The target, a pentapeptide repeat-containing protein from Alphaproteobacteria: MGRSEIHLPADWSKSAAGPSNRYEGKTFTGRVLLDGASFERCEFKGAVLIYAGGVPPRIANCSFVQTSFEFQDAAGRTLAFLQAMAAPSSGLSAVFKASFARLFGH

The starting antibody Fv: VH: EVKLDETGGGLVQPGRPMKLSCVASGFESLPNVLNWVRQSPEKGLEWVAQILGSTSKPETYYSDSVKGRFTISRDDSKSSVYLQMNNLRVEDMGIYYCTGEEDDTLYWGQGTSVTVSS VL: DVVMTQTPLSLPVSLGDQASISCRSSQSVVTKFGNTYLRWYLQKPGQSPKVLIYKASNRESGVPDRFSGSGSGTDFTLKISRVEAEDLGVYFCSQDLYPPNTFGGGTKLEIK

The site lay across target strands and loops around Glu43 and Lys45. Antibody residues are marked HC (heavy chain) or LC (light chain) and numbered sequentially along each chain. LC Thr31, Asn35 and Tyr37 hydrogen-bonded to target Glu43, while HC Glu101 and LC Asp96 formed salt bridges with target Lys45. Nearby, LC Leu97 rested on target Val65, and HC Leu52 and LC Asn101 met target Gln66. All structures and shifts in binding described here were computed, and none was measured.

## Variant 1: LC 97 and 99

LC Leu97→Gln with LC Pro99→Lys, both in CDR-L3, was predicted to weaken binding relative to the starting design, the first incumbent. The leucine had covered target Val65, and the proline had grazed target Gly2, Ser4 and Gln66. The variant could not be placed reliably, so lost hydrophobic contact and a looser loop are only possible explanations.

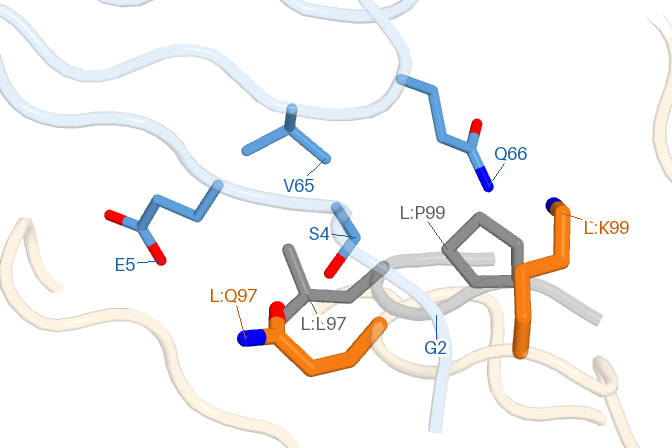
LC Leu97→Gln and Pro99→Lys, overlaid on the earlier pose, with old side chains gray, new ones orange and target residues, including Ser4, Val65 and Gln66, blue. Throughout, dashed lines are the polar contacts of just the one model drawn; the discussion ignores those that don't recur across predictions.

## Variant 2: LC 35 and 37

The modelled interface deteriorated with LC Asn35→Ser and LC Tyr37→Gln. Both original CDR-L1 residues had hydrogen-bonded to target Glu43, and the asparagine also to target Thr27. No dependable pose emerged, but the shorter replacements may have failed to reach those partners.

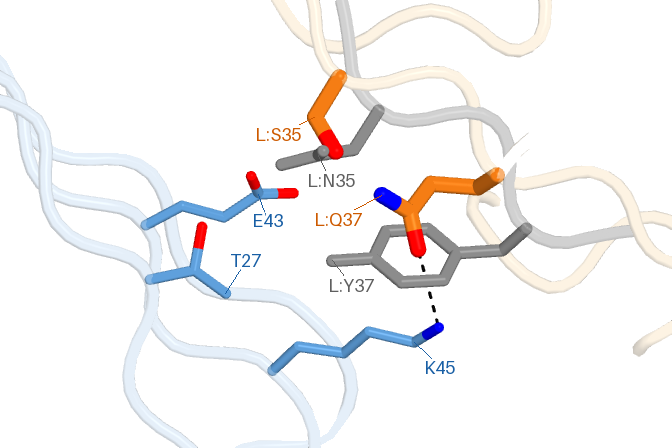
LC Asn35→Ser and Tyr37→Gln beside target Thr27, Glu43 and Lys45.

## Variant 3: HC 52 and LC 33

Pairing HC Leu52→Val with LC Phe33→Tyr had a negative predicted effect. The CDR-H2 leucine had lain against target Gln66, and the CDR-L1 ring against target Arg41, Glu43, Cys62 and Ser63. Valine has less reach and tyrosine brings a hydroxyl to accommodate, but the new geometry was uncertain and neither change was isolated.

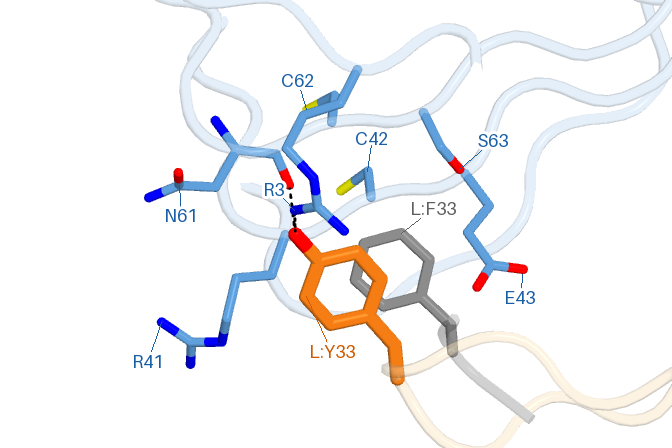
LC Phe33→Tyr among target Arg41, Glu43, Cys62 and Ser63.

## Variant 4: HC 59

HC Glu59→Asp left predicted binding about the same, and the incumbent stayed. This CDR-H2 glutamate had only brushed target Thr67 and Ser68. Aspartate kept the charge and a faint contact with the serine, so little seems to have depended on side-chain length.

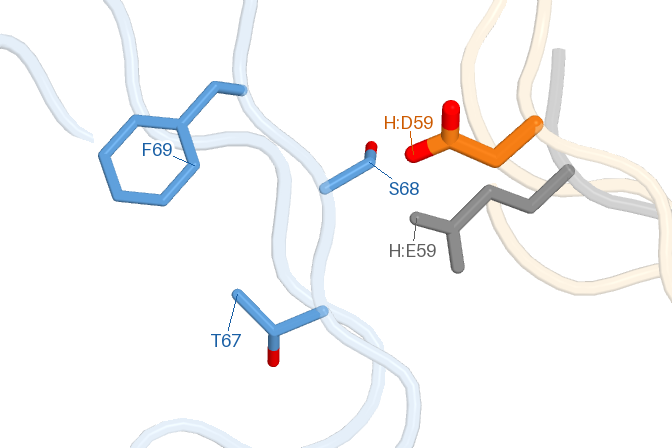
HC Glu59→Asp near target Thr67, Ser68 and Phe69.

## Variant 5: LC 32 and 98

LC Lys32→Ser in CDR-L1 and LC Tyr98→Arg in CDR-L3 were together predicted to diminish binding. The lysine had made only glancing contact with target Glu5, and the tyrosine with target Ser4. Such slight contacts do not explain the loss, and the variant's placement was unresolved.

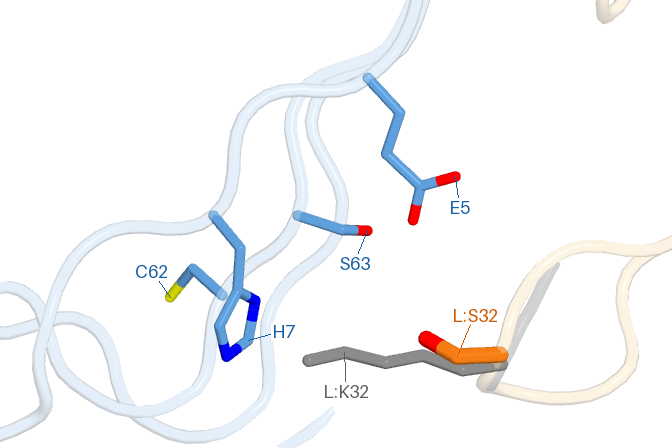
LC Lys32→Ser, overlaid on the earlier pose, with target Glu5, His7, Cys62 and Ser63.

## Variant 6: HC 33

The predicted effect of HC Val33→Ile in CDR-H1 was neutral, and the change was not kept. Both side chains sat against target Gly46. The extra carbon apparently fitted without finding anything useful to touch.

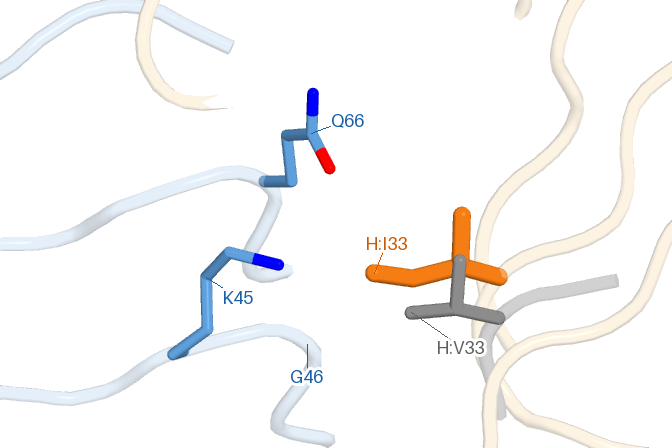
HC Val33→Ile beside target Lys45, Gly46 and Gln66.

## Variant 7: LC 97 and 101

With LC Leu97→Lys and LC Asn101→Asp, binding was predicted to weaken. The leucine had supplied a nonpolar contact to target Val65, and the asparagine a hydrogen bond to target Gln66. Charged groups facing these neutral partners may have been costly to desolvate, although there was no trustworthy pose to confirm it.

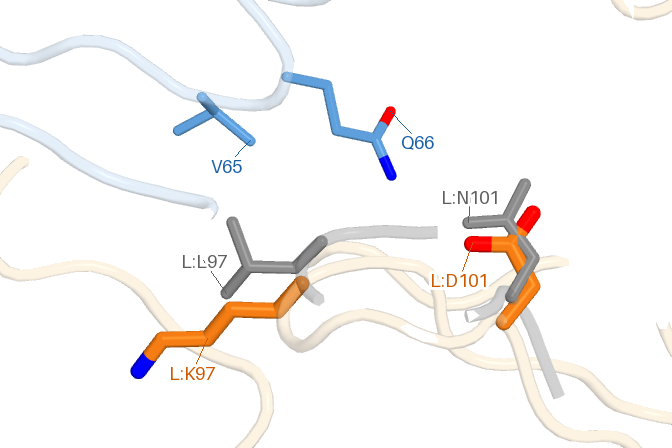
LC Leu97→Lys and Asn101→Asp, overlaid on the earlier pose, with target Val65 and Gln66.

## Variant 8: LC 37 and 97

LC Tyr37→Asn combined with LC Leu97→Met made the modelled interface deteriorate. The tyrosine had bonded to target Glu43 and leaned on both it and Lys45, while the leucine had touched target Val65. The new contacts could not be established. Methionine preserves hydrophobic character, so losing the ring seemed the likelier cause.

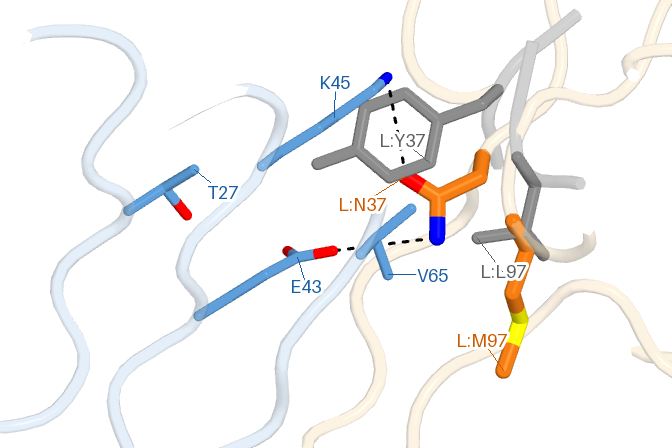
LC Tyr37→Asn and Leu97→Met with target Thr27, Glu43, Lys45 and Val65.

## Variant 9: HC 53

HC Gly53→Ser in CDR-H2 made no appreciable difference to predicted binding. A loose approach to target Val48 and Ser68 became a backbone hydrogen bond to the latter. HC Leu52 also gained contact with target Ser68, and LC Phe33 with target Cys42. Why these additions brought no benefit was unclear, and glycine stayed.

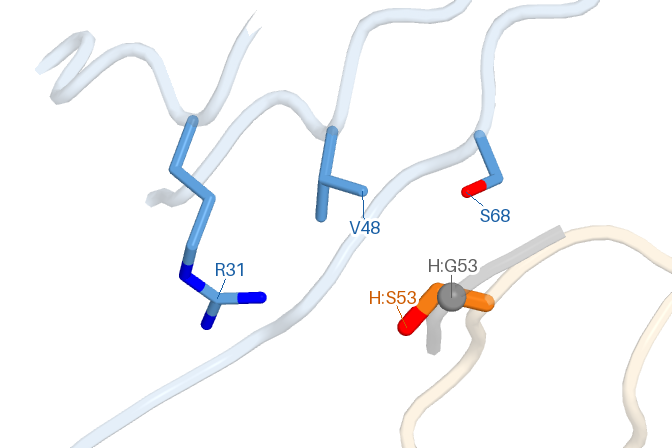
HC Gly53→Ser near target Arg31, Val48 and Ser68.

## Variant 10: HC 103 and LC 33

HC Asp103→Thr with LC Phe33→Leu was predicted to strengthen binding, and this variant became the incumbent. In CDR-H3, hydrogen bonding to target Thr29 gave way to a faint touch. The LC leucine kept contact with target Glu43 but exchanged target Arg41, Cys62 and Ser63 for Gly25 and Cys42. A smaller hydrophobe may have fitted better, or shedding a charge may have helped; the contacts did not settle which.

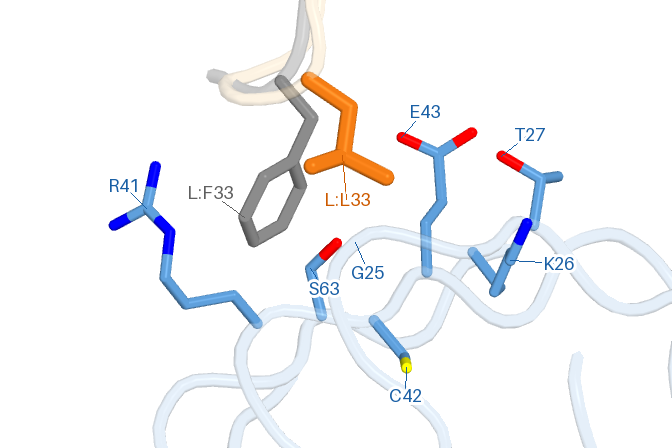
LC Phe33→Leu among target Gly25, Arg41, Cys42, Glu43 and Ser63.

## Variant 11: HC 57

Against the new incumbent, HC Lys57→Asp left the modelled interface about as good as before. Neither side chain at this CDR-H2 position held a persistent target contact, which probably explains why reversing the charge mattered so little. The change was dropped.

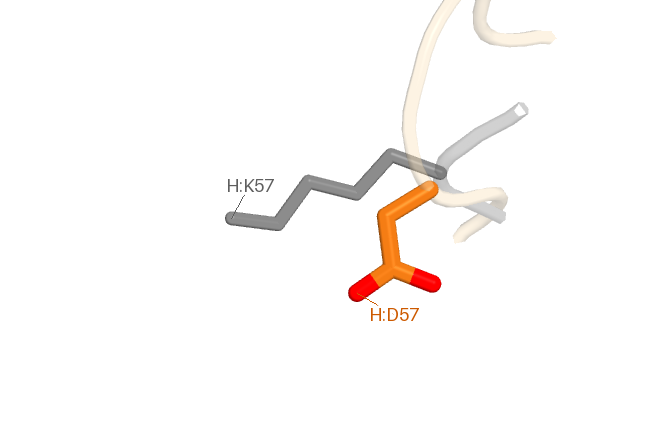
HC Lys57→Asp, with the old binder overlaid on the new pose and no target residue close enough to draw.

## Variant 12: HC 32 and LC 35

HC Asn32→Trp and LC Asn35→Ser had a strongly negative predicted effect. The CDR-H1 asparagine had rested on target Val48, and the CDR-L1 asparagine had bonded to target Thr27 and Glu43. Without a reliable pose, crowding by tryptophan and lost hydrogen bonding both remained plausible. LC Asn35→Ser had also featured in variant 2, but again with a partner.

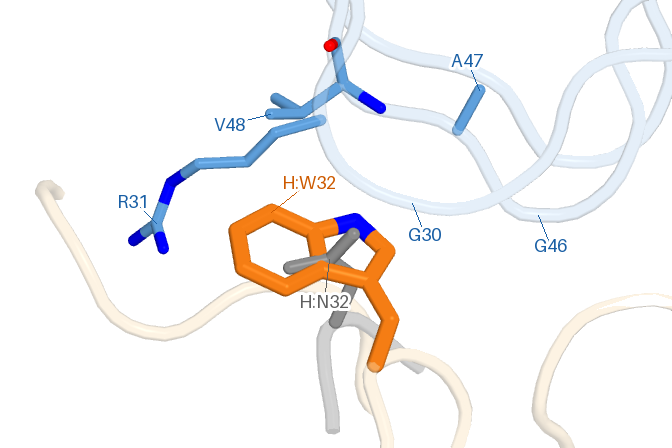
HC Asn32→Trp near target Arg31, Gly46, Ala47 and Val48.

## Variant 13: HC 57

HC Lys57→Leu was predicted to boost binding greatly and was carried forward. Where lysine had found no lasting partner, leucine settled against target Phe71 on a strand and Leu79 on a helix. Its neighbours engaged too: HC Leu52 reached target Thr67, and HC Ser54 hydrogen-bonded to target Ser68 and the backbone of Phe69. Aspartate had removed the same positive charge without benefit, so the gain most likely came from covering a hydrophobic patch, which may also have helped seat the loop along the strand.

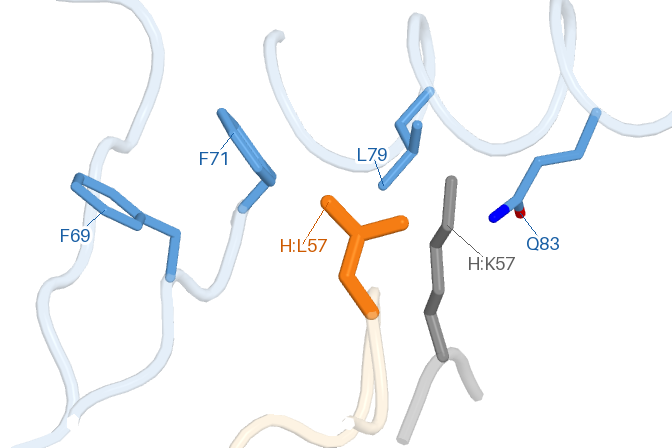
HC Lys57→Leu, with the old binder overlaid on the new pose, beside target Phe69, Phe71, Leu79 and Gln83.

## Variant 14: HC 50 and 56

On introducing HC Gln50→Leu and HC Ser56→Leu into CDR-H2, the modelled interface deteriorated sharply. HC position 50 went from skimming target Gln66 to resting on it, while HC position 56 traded a hydrogen bond to the target Phe71 backbone for contact with target Leu79.

The pose shifted. HC Asn32 and Gly53 gained hydrogen bonds, but HC Ser54 lost its bond to target Ser68 and its contact with target Glu70, and HC Val33 left target Gln66. The added hydrophobic contact apparently could not repay the disturbance to the loop's fit.

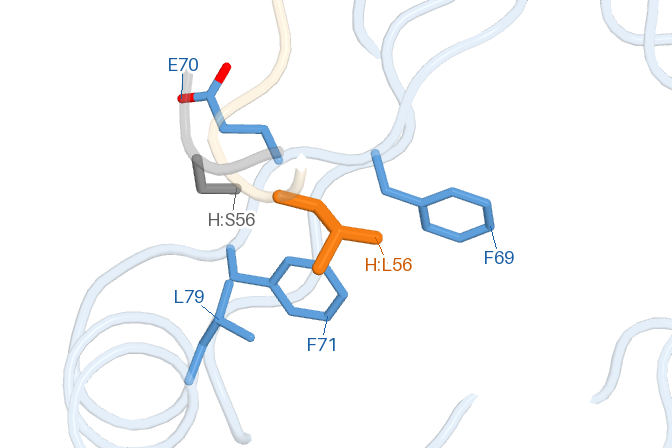
HC Ser56→Leu with target Phe69, Glu70, Phe71 and Leu79.

## Variant 15: HC 54

HC Ser54→Arg was predicted to diminish binding. Serine had nestled against target Ser68 and Glu70, bonding to the former and to the target Phe69 backbone. Arginine instead lay near the positive target Arg31. HC Leu52 also lost target Thr67 and Ser68, and HC Ser56 its bond to target Phe71, suggesting that bulk and repulsion had loosened the loop.

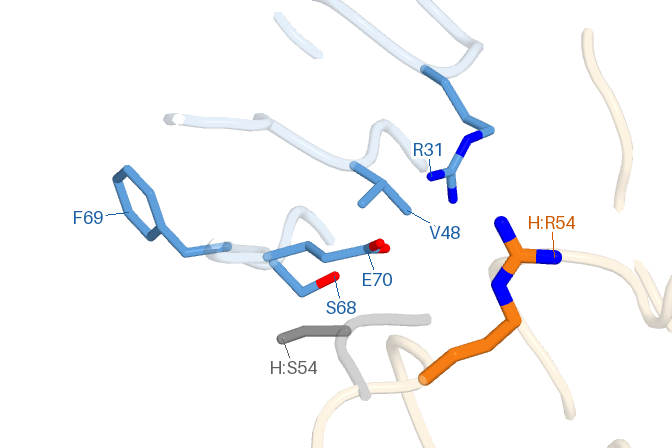
HC Ser54→Arg near target Arg31, Ser68, Phe69 and Glu70.

## Variant 16: LC 37 and 98

LC Tyr37→Asp with LC Tyr98→Leu was predicted to weaken binding severely. LC Tyr98 had no stable target contact in the incumbent, whereas LC Tyr37 engaged target Glu43 and Lys45. The variant had no convincing pose, but putting a short acid in place of the donor to a glutamate was the more obvious liability.

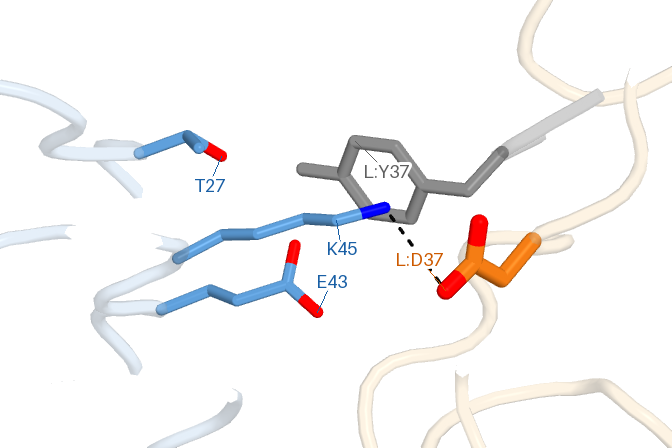
LC Tyr37→Asp beside target Thr27, Glu43 and Lys45.

## Variant 17: LC 37

For LC Tyr37→Arg alone, the predicted effect was strongly negative. Arginine could in principle have paired with target Glu43, but the tyrosine had also lain against target Lys45, which would repel it. The new arrangement was undetermined. Given the losses in variants carrying glutamine, asparagine or aspartate here, the position probably depended on a neutral ring with a well-placed hydroxyl.

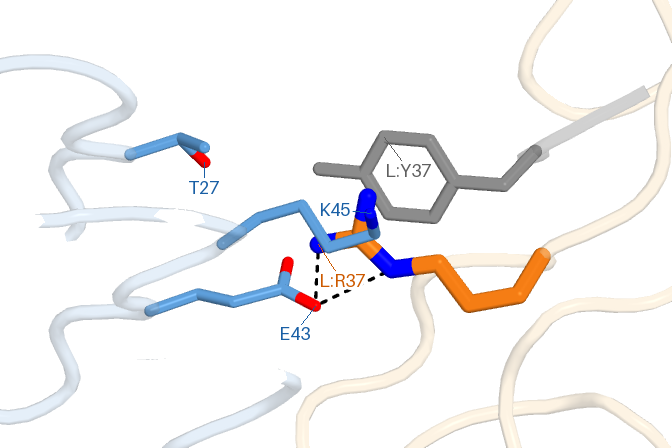
LC Tyr37→Arg beside target Thr27, Glu43 and Lys45.

## Variant 18: LC 97 and 100

With LC Leu97→Met and LC Pro100→Leu, the modelled interface improved, and both changes were kept. Methionine only grazed target Val65 and Gln66, where leucine had sat against the valine, and LC position 100 had no regular partner before or after. Elsewhere, LC Arg39 came near the like-charged target Lys45, and HC Val33 lost target Gln66. These contacts do not explain the gain. Replacing proline may have relaxed CDR-L3, but neither change was tested alone.

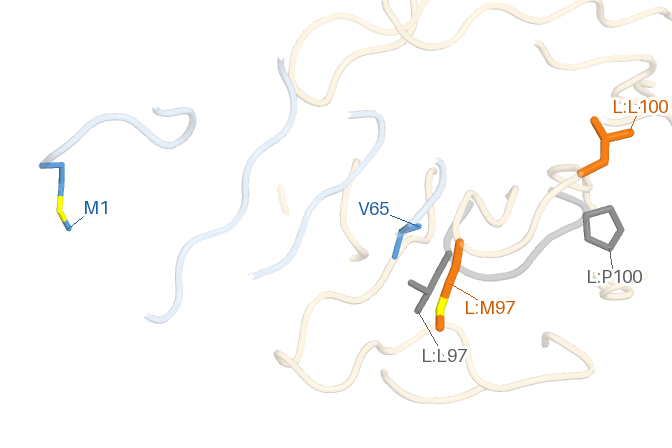
LC Leu97→Met and Pro100→Leu with target Met1 and Val65.

## The resulting design

The best design overall was variant 18: VH: EVKLDETGGGLVQPGRPMKLSCVASGFESLPNVLNWVRQSPEKGLEWVAQILGSTSLPETYYSDSVKGRFTISRDDSKSSVYLQMNNLRVEDMGIYYCTGEETDTLYWGQGTSVTVSS VL: DVVMTQTPLSLPVSLGDQASISCRSSQSVVTKLGNTYLRWYLQKPGQSPKVLIYKASNRESGVPDRFSGSGSGTDFTLKISRVEAEDLGVYFCSQDMYPLNTFGGGTKLEIK

It carried HC Lys57→Leu and Asp103→Thr, together with LC Phe33→Leu, Leu97→Met and Pro100→Leu. It was predicted to bind far more strongly than the starting design, with moderate confidence in the modelled interface.

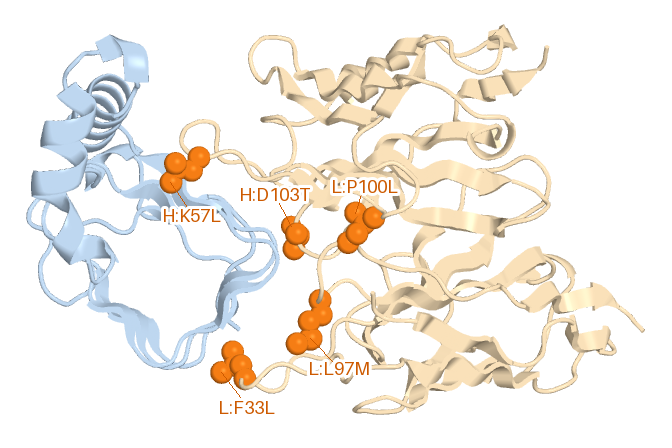
The whole final complex, with the target pale blue, the binder pale orange and side chains that differ from the start as orange spheres.

## What this target wants

The predictions favored a polar core around target Glu43 and Lys45, with neutral donors at LC Thr31, Asn35 and Tyr37 for the glutamate and acids at HC Glu101 and LC Asp96 for the lysine. The clearest predicted gain came from leucine at HC 57, reaching target Phe71 and Leu79. Beside it, the models favored small hydrogen-bonding serines at HC 54 and 56 along the target strand from Ser68 to Phe71, with HC Leu52 and LC Asn101 retained against target Gln66.

Leucine at LC 33 with threonine at HC 103, and methionine at LC 97 with leucine at LC 100, were favored only as pairs. The predictions argued against replacing LC Tyr37 or placing arginine at HC 54 near target Arg31. On the weaker evidence of paired changes, they also discouraged shortening LC Asn35, putting a polar or charged residue at LC 97, and adding bulk at HC 32 or 56.